How does a protein grip a surface that mixes water-loving carboxylates with small greasy side chains and exposed backbone? Covering a polar group costs it its water, so a binder must supply a partner in exchange while still fitting the nonpolar parts. That is the problem posed by this bacterial biotin/lipoyl attachment domain-containing protein, and our binder is a nanobody. Every structure here, and every gain, loss or lack of effect, is a computational estimate rather than a measurement.

The target sequence: MVEVRLPQLGDSVTKAVVTSWLKAEGDRVEKDEPLLEVTTDKVTVEVPAEVSGVLKEIVAKEGDHVRMDDVLCRIEEG

The starting nanobody: DVQLVESGGGLVQPGGSLRLSCAASESKFSRYQMAWYRQGPGEQRELVAVILSSGRTDYADSVKGRFTISRDNAKNMVYLLMSNLRPEDTAVYYCNRGYPGPWGQGTQVTVSS

A model of the two together, with the target as the first chain:
């Protein structure tokens, strides 16, 4: 089980709000495919899958405030 | 790996316009967001514009209404049309899929009278 964490989004950007999930639990995802949108200092960006597999658990829900390295979801690799 | 080559920078007067270009070698270009970042002298790199994989766009407040990001997926190109330029827009501009890189050399934009 691979944990997908909020990546570094900029030199000094360490936090964001989860604004939209683009995938649901049970969906198959491919590496680099966008999983969710997060909004930082008023700019919305996508967070991609780190591995290919099945999205098993969404940990950070829409509306959640997240920081760099917080777990966003779990992917069963394969 | 993806290669990103920025171009179109230059010296321009305040109030002027430039269009920056970013050529990508990515075979799956249309699947990804693309973004423009800039880094001014002594400053950290900041995101200024993004075009999401859906085609939606967003902008930093400092450039909203003056800059327009667009893309041509058939040509693997991303553009930044910069209008009404100000001295504060002086920076090296980079295109990228998102942090953390890799980063190209960027293209210098200098706004000075």
């Amino acid at each position: 089980m691979v944990e997908v964490r909020l990546p570094q989004l900029g030199d000094s950007v360490t936090k964001a709000v989860v604004t939209s999930w683009l995938k649901a639990e049970g969906d198959r995802v491919e590496k680099d495919e966008p999983l969710l949108e997060v909004t930082t200092d008023k700019v919305t960006v996508e967070v991609p899958a780190e591995v290919s597999g099945v999205l098993k658990e969404i940990v950070a829900k829409e509306g959640d405030h997240v920081r760099m390295d917080d777990v966003l979801c779990r992917i069963e690799e394969g | 790996d993806v290669q990103l080559v920025e171009s179109g920078g230059g010296l321009v007067q305040p109030g002027g316009s430039l269009r920056l270009s970013c050529a990508a070698s990515e075979s799956k270009f249309s699947r990804y967001q693309m973004a423009w970042y800039r880094q001014g002298p002594g400053e950290q790199r900041e995101l200024v514009a993004v075009i999401l994989s859906s085609g939606r766009t967003d902008y930093a407040d400092s450039v909203k209404g003056r800059f327009t990001i667009s893309r041509d997926n058939a040509k693997n190109m991303v553009y930044l049309l910069m209008s009404n330029l100000r001295p504060e827009d002086t920076a090296v501009y980079y295109c990228n899929r998102g942090y953390p890189g890799p980063w190209g050399q960027g293209t210098q934009v200098t706004v000075s009278s």

Residues are numbered sequentially along each chain, without an antibody numbering scheme. Changes are always in the binder, and each mutant is compared with the working design, the best one so far.

## G98N+P100R

In the binder's CDR3 loop, G98 has no lasting contact and P100 only grazes target Q8. What happens with G98N+P100R?

The pair is predicted to be advantageous and becomes the working design. N98 rests against target P48, while R100 finds no steady partner in this model. The added packing may help, but replacing glycine and proline also alters the loop's flexibility, and neither change can claim the credit alone.

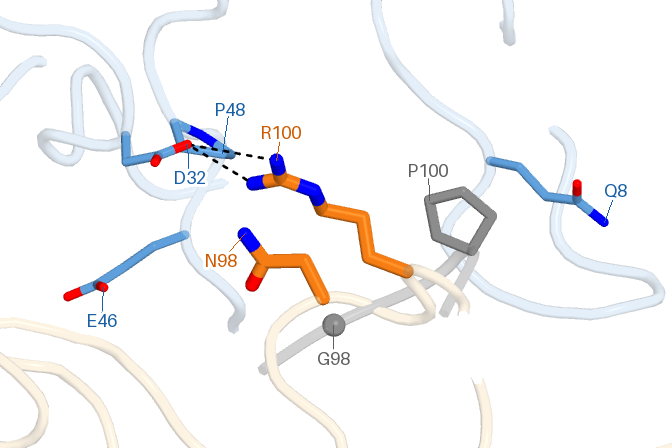
G98N+P100R beside target Q8, D32, E46 and P48, with old side chains gray, new ones orange and target residues blue. The close-ups each come from a single predicted structure, whose polar contacts are dashed; the text counts only contacts that most of the models share.

## Y32M+Y99W

Binder Y32, in CDR1, lies against target D32. Binder Y99 covers the target's Q8–D11 loop and hydrogen-bonds to D11. How does Y32M+Y99W fare?

It is predicted to be damaging. M32 keeps the D32 contact, but W99 shifts to target P7, L9 and V45, trading the D11 bonds for one to the E46 backbone. Binder D61 also loses its salt bridge to target K42. The new packing apparently fails to repay the losses.

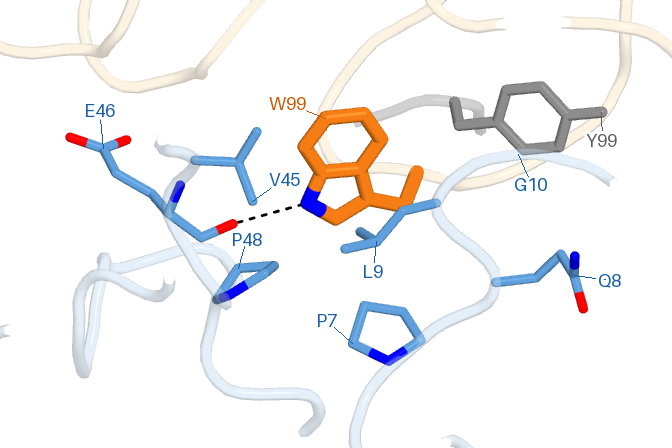
Y99W with the target's P7–G10 segment, V45, E46 and P48.

## D58H+N98S

In CDR2, D58 touches target V43 and hydrogen-bonds to the target's T44 backbone, while binder N98 meets target P48. What follows from D58H+N98S?

This mutant is also predicted to be damaging. H58 touches V43 and T44 without the hydrogen bond, and the shorter S98 no longer holds P48. Either loss could matter, despite a new salt bridge from binder R31 to target E30.

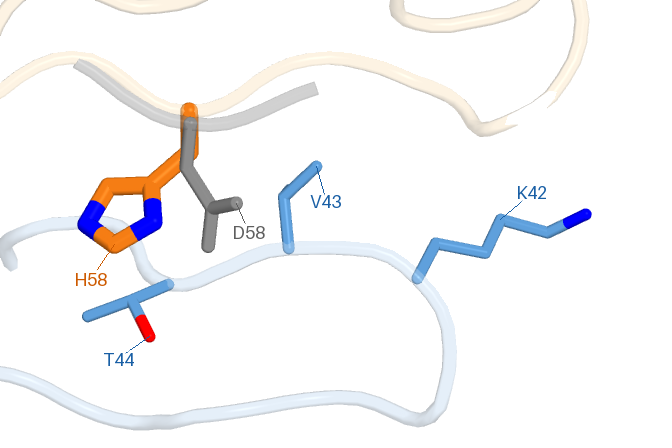
D58H beside target K42, V43 and T44.

## Q33T+S53N

Binder Q33, in CDR1, hydrogen-bonds to the backbone of target E46, and binder S53, in CDR2, bonds to the same glutamate. What does Q33T+S53N do?

Both positions stay polar, yet the pair is predicted to be severely damaging, and no reliable binding arrangement emerges. Threonine is shorter than glutamine and asparagine larger than serine, so a plausible reading is that these bonds need precise reach.

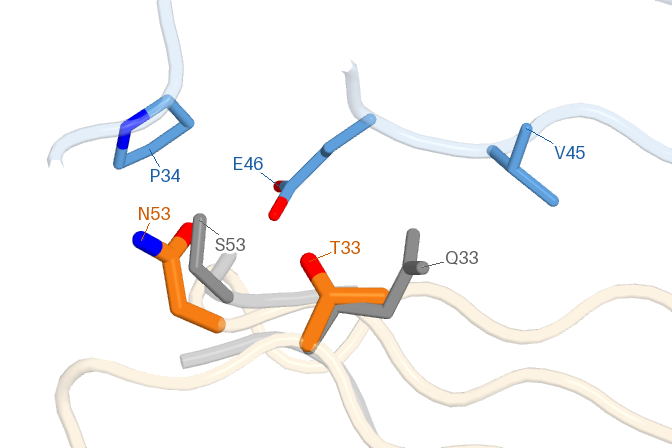
Q33T+S53N overlaid on the working design's pose, near target P34, V45 and E46.

## S53N+R56N

Near S53 and its bonds to target E46, binder R56 forms a salt bridge with target E37. Where does S53N+R56N lead?

It too is predicted to be severely damaging, with the complex too uncertain to interpret. Suspicion falls on S53N, shared with the previous mutant, but removing a positive charge opposite E37 could be costly as well.

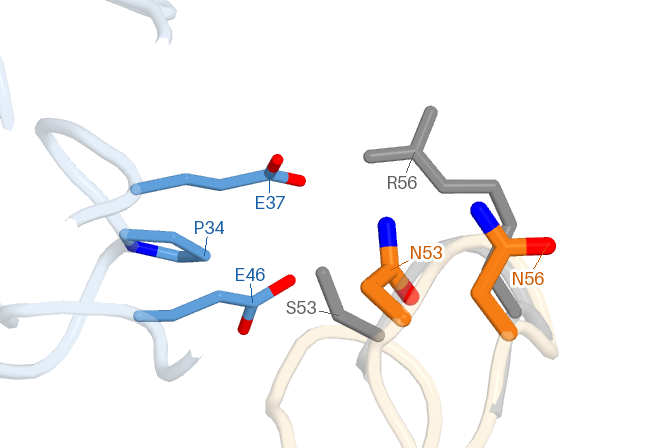
S53N+R56N with target P34, E37 and E46.

## Y99L

Binder Y99 still spans target Q8–D11 and hydrogen-bonds to D11. What is the effect of Y99L alone?

This single change is predicted to be advantageous, and we carry it forward. L99 packs against target P7 and V45, and its backbone pairs with that of target Q8. Binder Y37 gains a bond to the Q8 backbone, binder R45 pairs backbones with target D11, and binder V50 reaches target V45. Tryptophan also reached P7 and V45, so the likely distinction is that compact leucine lets the backbones settle together. In this model, binder R100 also engages the target's D32 region.

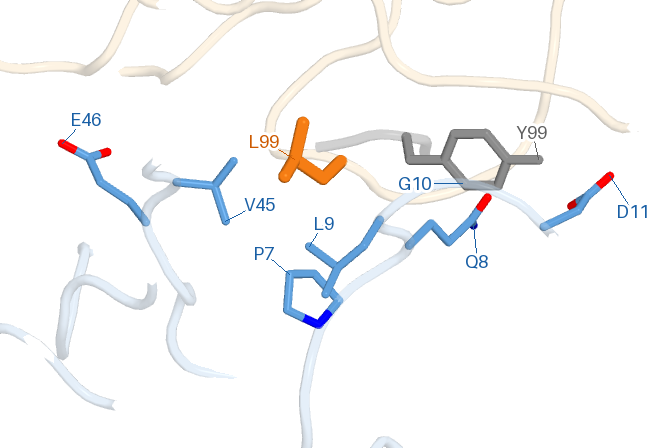
Y99L with the target's P7–D11 segment, V45 and E46.

## D58W

Binder D58 sits against target V43 and bonds to the target's T44 backbone. How does the large ring of D58W compare?

The change is predicted to be strongly damaging. W58 still touches V43, but the T44 bond goes, as do the distant bonds from binder Y37 and R45 to the target's Q8–D11 loop. The bulk probably shifts the whole nanobody.

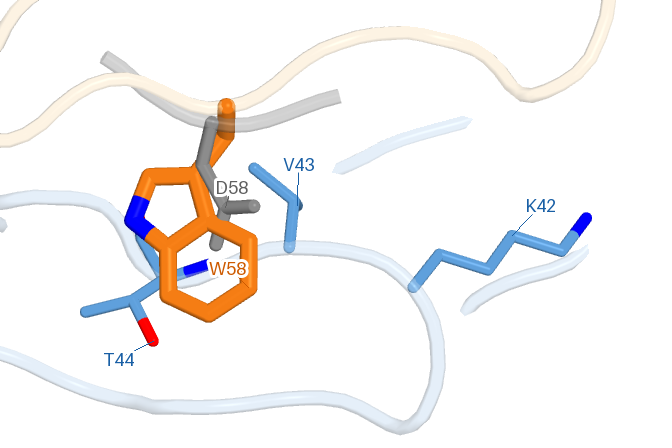
D58W beside target K42, V43 and T44.

## L99G+R100K

Binder L99 packs on target P7 and V45. Binder R100 now forms a salt bridge with target D32, lies on P48 and bonds to the A49 backbone. What becomes of L99G+R100K?

No credible pose is found, and the mutant is predicted to be severely damaging. Glycine removes the nonpolar side chain and loosens the loop, a likely cause, though lysine may share the blame.

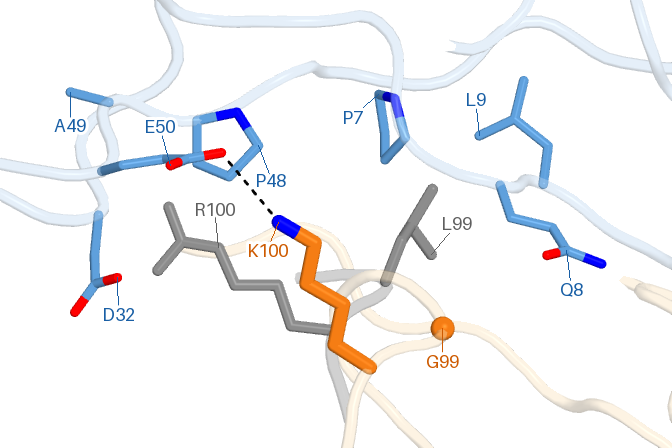
L99G+R100K among target P7, Q8, D32, P48, A49 and E50.

## Q33L+R100Y

Binder Q33 bonds to the target's E46 backbone, and R100 pairs with target D32. What do we get from Q33L+R100Y?

The combination is predicted to be heavily damaging. L33 packs on target V45 and E46 and Y100 on target P48, but the hydrogen bonds and salt bridge are gone. Binder E26 also ends up near the like charge of target D32. Packing seems a poor substitute for these polar links.

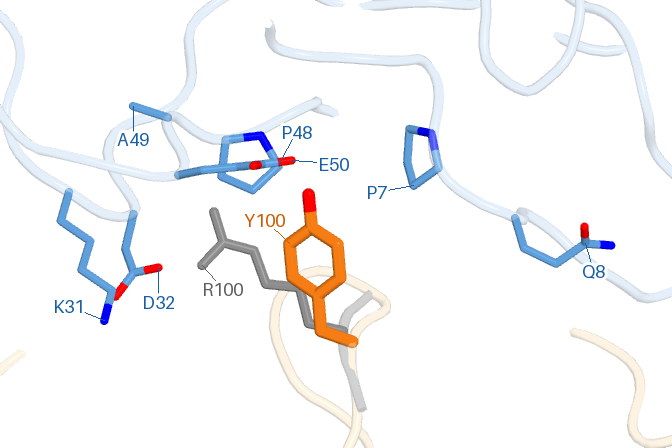
R100Y with target K31, D32, P48, A49 and E50.

## Q33K

Binder Q33 lies against target E46, an acidic residue, and bonds to its backbone. What would Q33K do?

Despite the opposite charges, it is predicted to be severely damaging, leaving no trustworthy complex. Glutamine's partner is the backbone, and its amide can both donate and accept hydrogen bonds. Lysine only donates, and its charge is probably expensive to bury here.

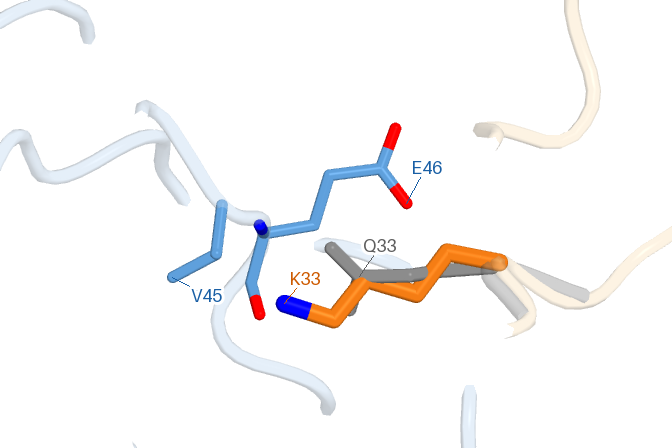
Q33K overlaid on the working design's pose, beside target V45 and E46.

## D58N+R100K

Binder D58 bonds to the target's T44 backbone, while R100 reaches target D32, P48 and A49. How do the close substitutes in D58N+R100K perform?

They are predicted to be damaging. N58 preserves the T44 bond and K100 the D32 salt bridge, but the P48 and A49 contacts disappear. This suggests that arginine's broad, flat tip offers more than charge, although D58N may contribute to the loss.

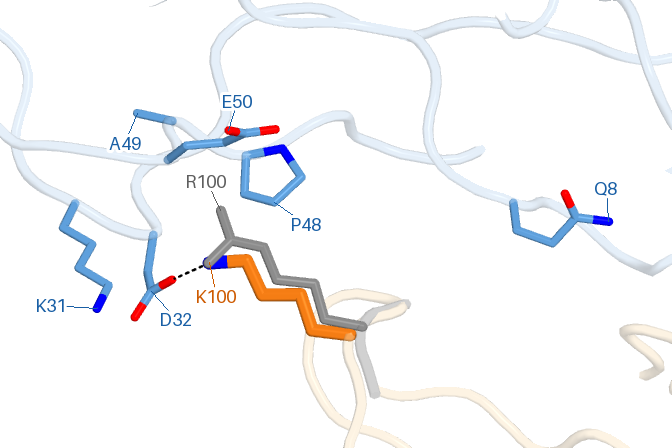
R100K near target K31, D32, P48, A49 and E50.

## Q33L+L99D

Binder Q33 serves the target's E46 backbone, and L99 sits against target P7 and V45. What comes of Q33L+L99D?

The mutant is predicted to be severely damaging, and its placement is unresolved. Each change plausibly mismatches its surroundings: leucine's side chain cannot hydrogen-bond, and aspartate brings a charge to a greasy patch.

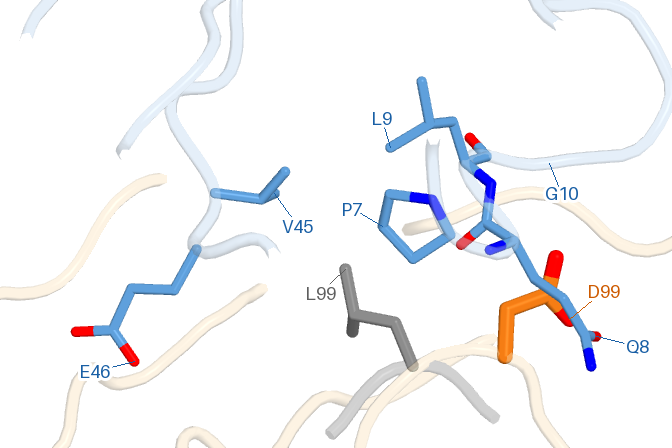
L99D overlaid on the working design's pose, with target P7–G10, V45 and E46.

## N98G+R100L

Binder N98 now bonds to the backbone of target D32 as well as touching P48, and R100 pairs with D32's charge. What is the result of N98G+R100L?

It is predicted to be strongly damaging. G98 holds nothing steadily, L100 turns to target Q8, and binder Y37 and R45 lose bonds to the target's Q8–D11 loop. Releasing CDR3 from D32 seems to unsettle the wider interface.

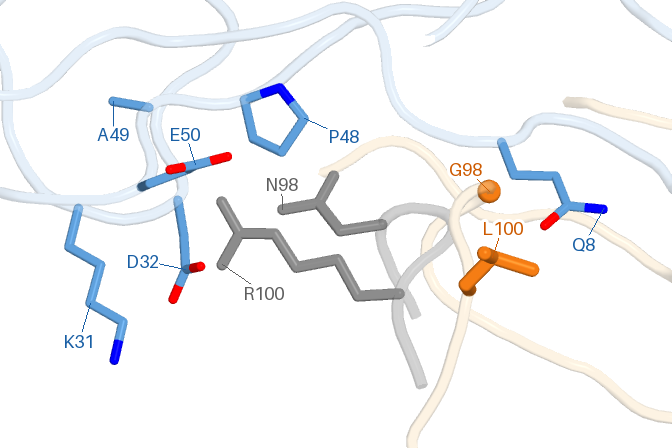
N98G+R100L with target Q8, D32, P48, A49 and E50.

## L52Y+N98Y

In CDR2, L52 packs on target V45 and E46, while binder N98 contacts target D32 and P48. How does L52Y+N98Y turn out?

The tyrosines are predicted to be severely damaging, and no dependable pose remains. Crowding is a reasonable guess, but we cannot tell which ring is responsible.

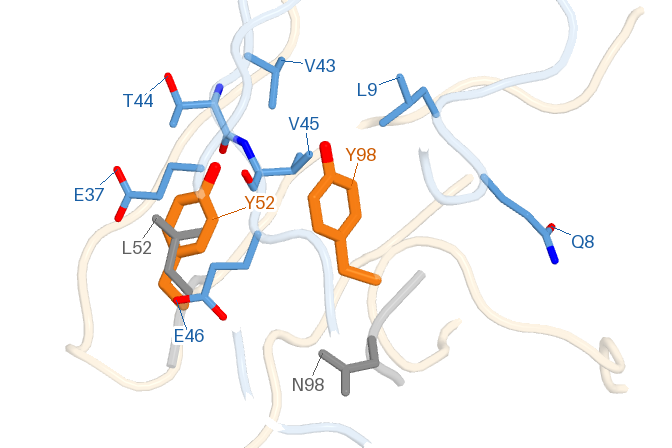
L52Y+N98Y overlaid on the working design's pose, near target Q8, L9, E37 and V43–E46.

## R56S+R100L

Binder R56 and R100 form salt bridges with target E37 and D32, respectively. What should we expect of R56S+R100L?

The pair is predicted to be heavily damaging. S56 has no stable partner, L100 keeps only target P48, and binder L99 slips off target P7. Both salt bridges vanish, so these charges probably help hold the binder in register.

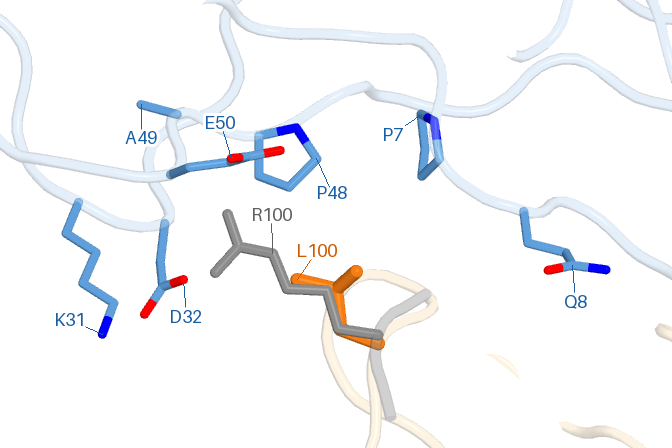
R100L beside target K31, D32, P48, A49 and E50.

## R31G+Y32R

In CDR1, R31 has no consistent contact and Y32 lies against target D32. What does R31G+Y32R bring?

It is predicted to be advantageous and becomes the working design. G31 makes no steady contact, and R32 packs on D32 much as tyrosine did, so contacts at these positions do not explain the gain. Moving a positive charge toward the acidic loop may help. In this model, binder R97 also forms a salt bridge with target D32, and R100 with target D32 and E50.

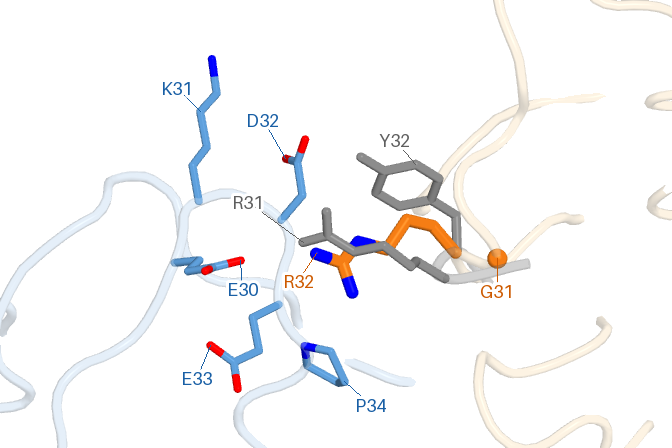
R31G+Y32R next to the target's E30–P34 segment.

## V50Y+Y59V

In CDR2, V50 packs on target V45, and Y59 merely brushes target K42 and V43. What happens under V50Y+Y59V?

The swap is predicted to be severely damaging, with no convincing arrangement of the two proteins. Tyrosine may be too large opposite V45, though Y59V could also disturb the nanobody itself.

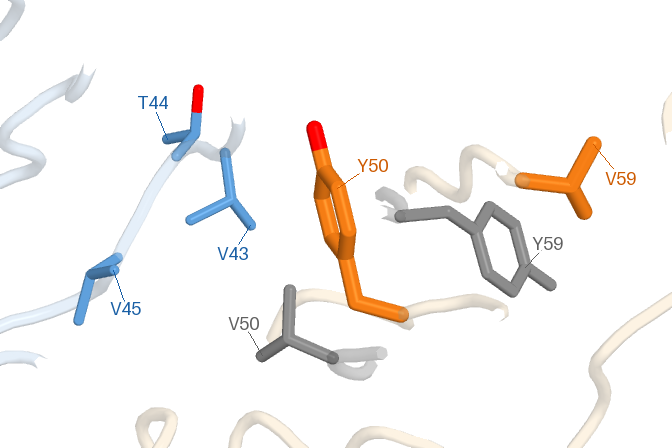
V50Y+Y59V beside target V43, T44 and V45.

## S53D+D58I

Binder S53 bonds to target E46, and D58 to the target's T44 backbone. How does S53D+D58I fare?

This mutant is predicted to be severely damaging, and its pose is uncertain. Aspartate would face the like charge of E46, and isoleucine's side chain cannot bond to T44. Either could account for the result.

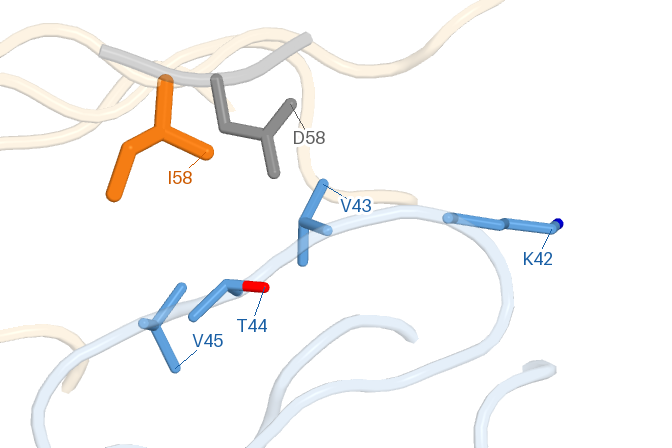
D58I with target K42, V43, T44 and V45.

## What the target asks of a binder

The best design combines G98N+P100R, Y99L and R31G+Y32R. It is predicted to be far better than the start, with a confidently modelled interface.

Its sequence: DVQLVESGGGLVQPGGSLRLSCAASESKFSGRQMAWYRQGPGEQRELVAVILSSGRTDYADSVKGRFTISRDNAKNMVYLLMSNLRPEDTAVYYCNRNLRGPWGQGTQVTVSS

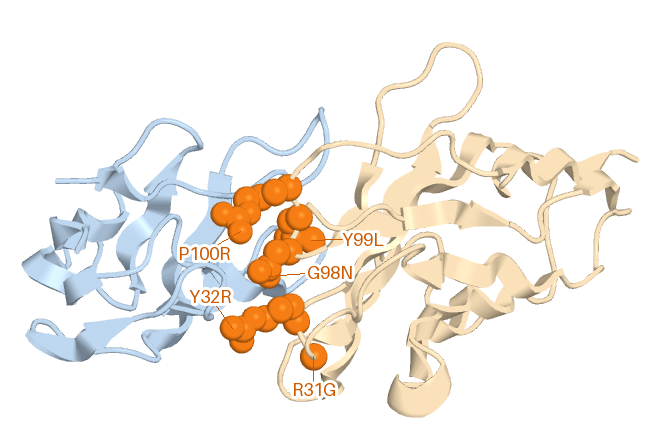
The final complex, with the target pale blue, the binder pale orange and side chains that differ from the start as orange spheres.

Along the target's V43–E46 strand, the predictions favor modest nonpolar side chains, binder L47, V50 and L52, flanked by well-placed hydrogen bonds: Q33 and S53 to target E46, and D58 to the target's T44 backbone. At binder position 99 they favor leucine against target P7 and V45, with binder Y37 and R45 bonding to the backbone of the neighboring Q8–D11 loop.

For the target's acidic patches, they favor arginine: binder R56 opposite E37, and R32, R97 and R100 around D32, with R100 also reaching E50. Binder N98 supports these by meeting the target's D32 backbone and P48. Many of these preferences rest on paired changes, and the framework contacts and R97 were never varied.

The predictions argue against large rings along the strand, charge or glycine at position 99, and giving up the salt bridges or backbone hydrogen bonds for packing alone. They also warn against adding a positive charge merely because an acid is nearby: at position 33, where the partner is backbone, they favor neutral glutamine.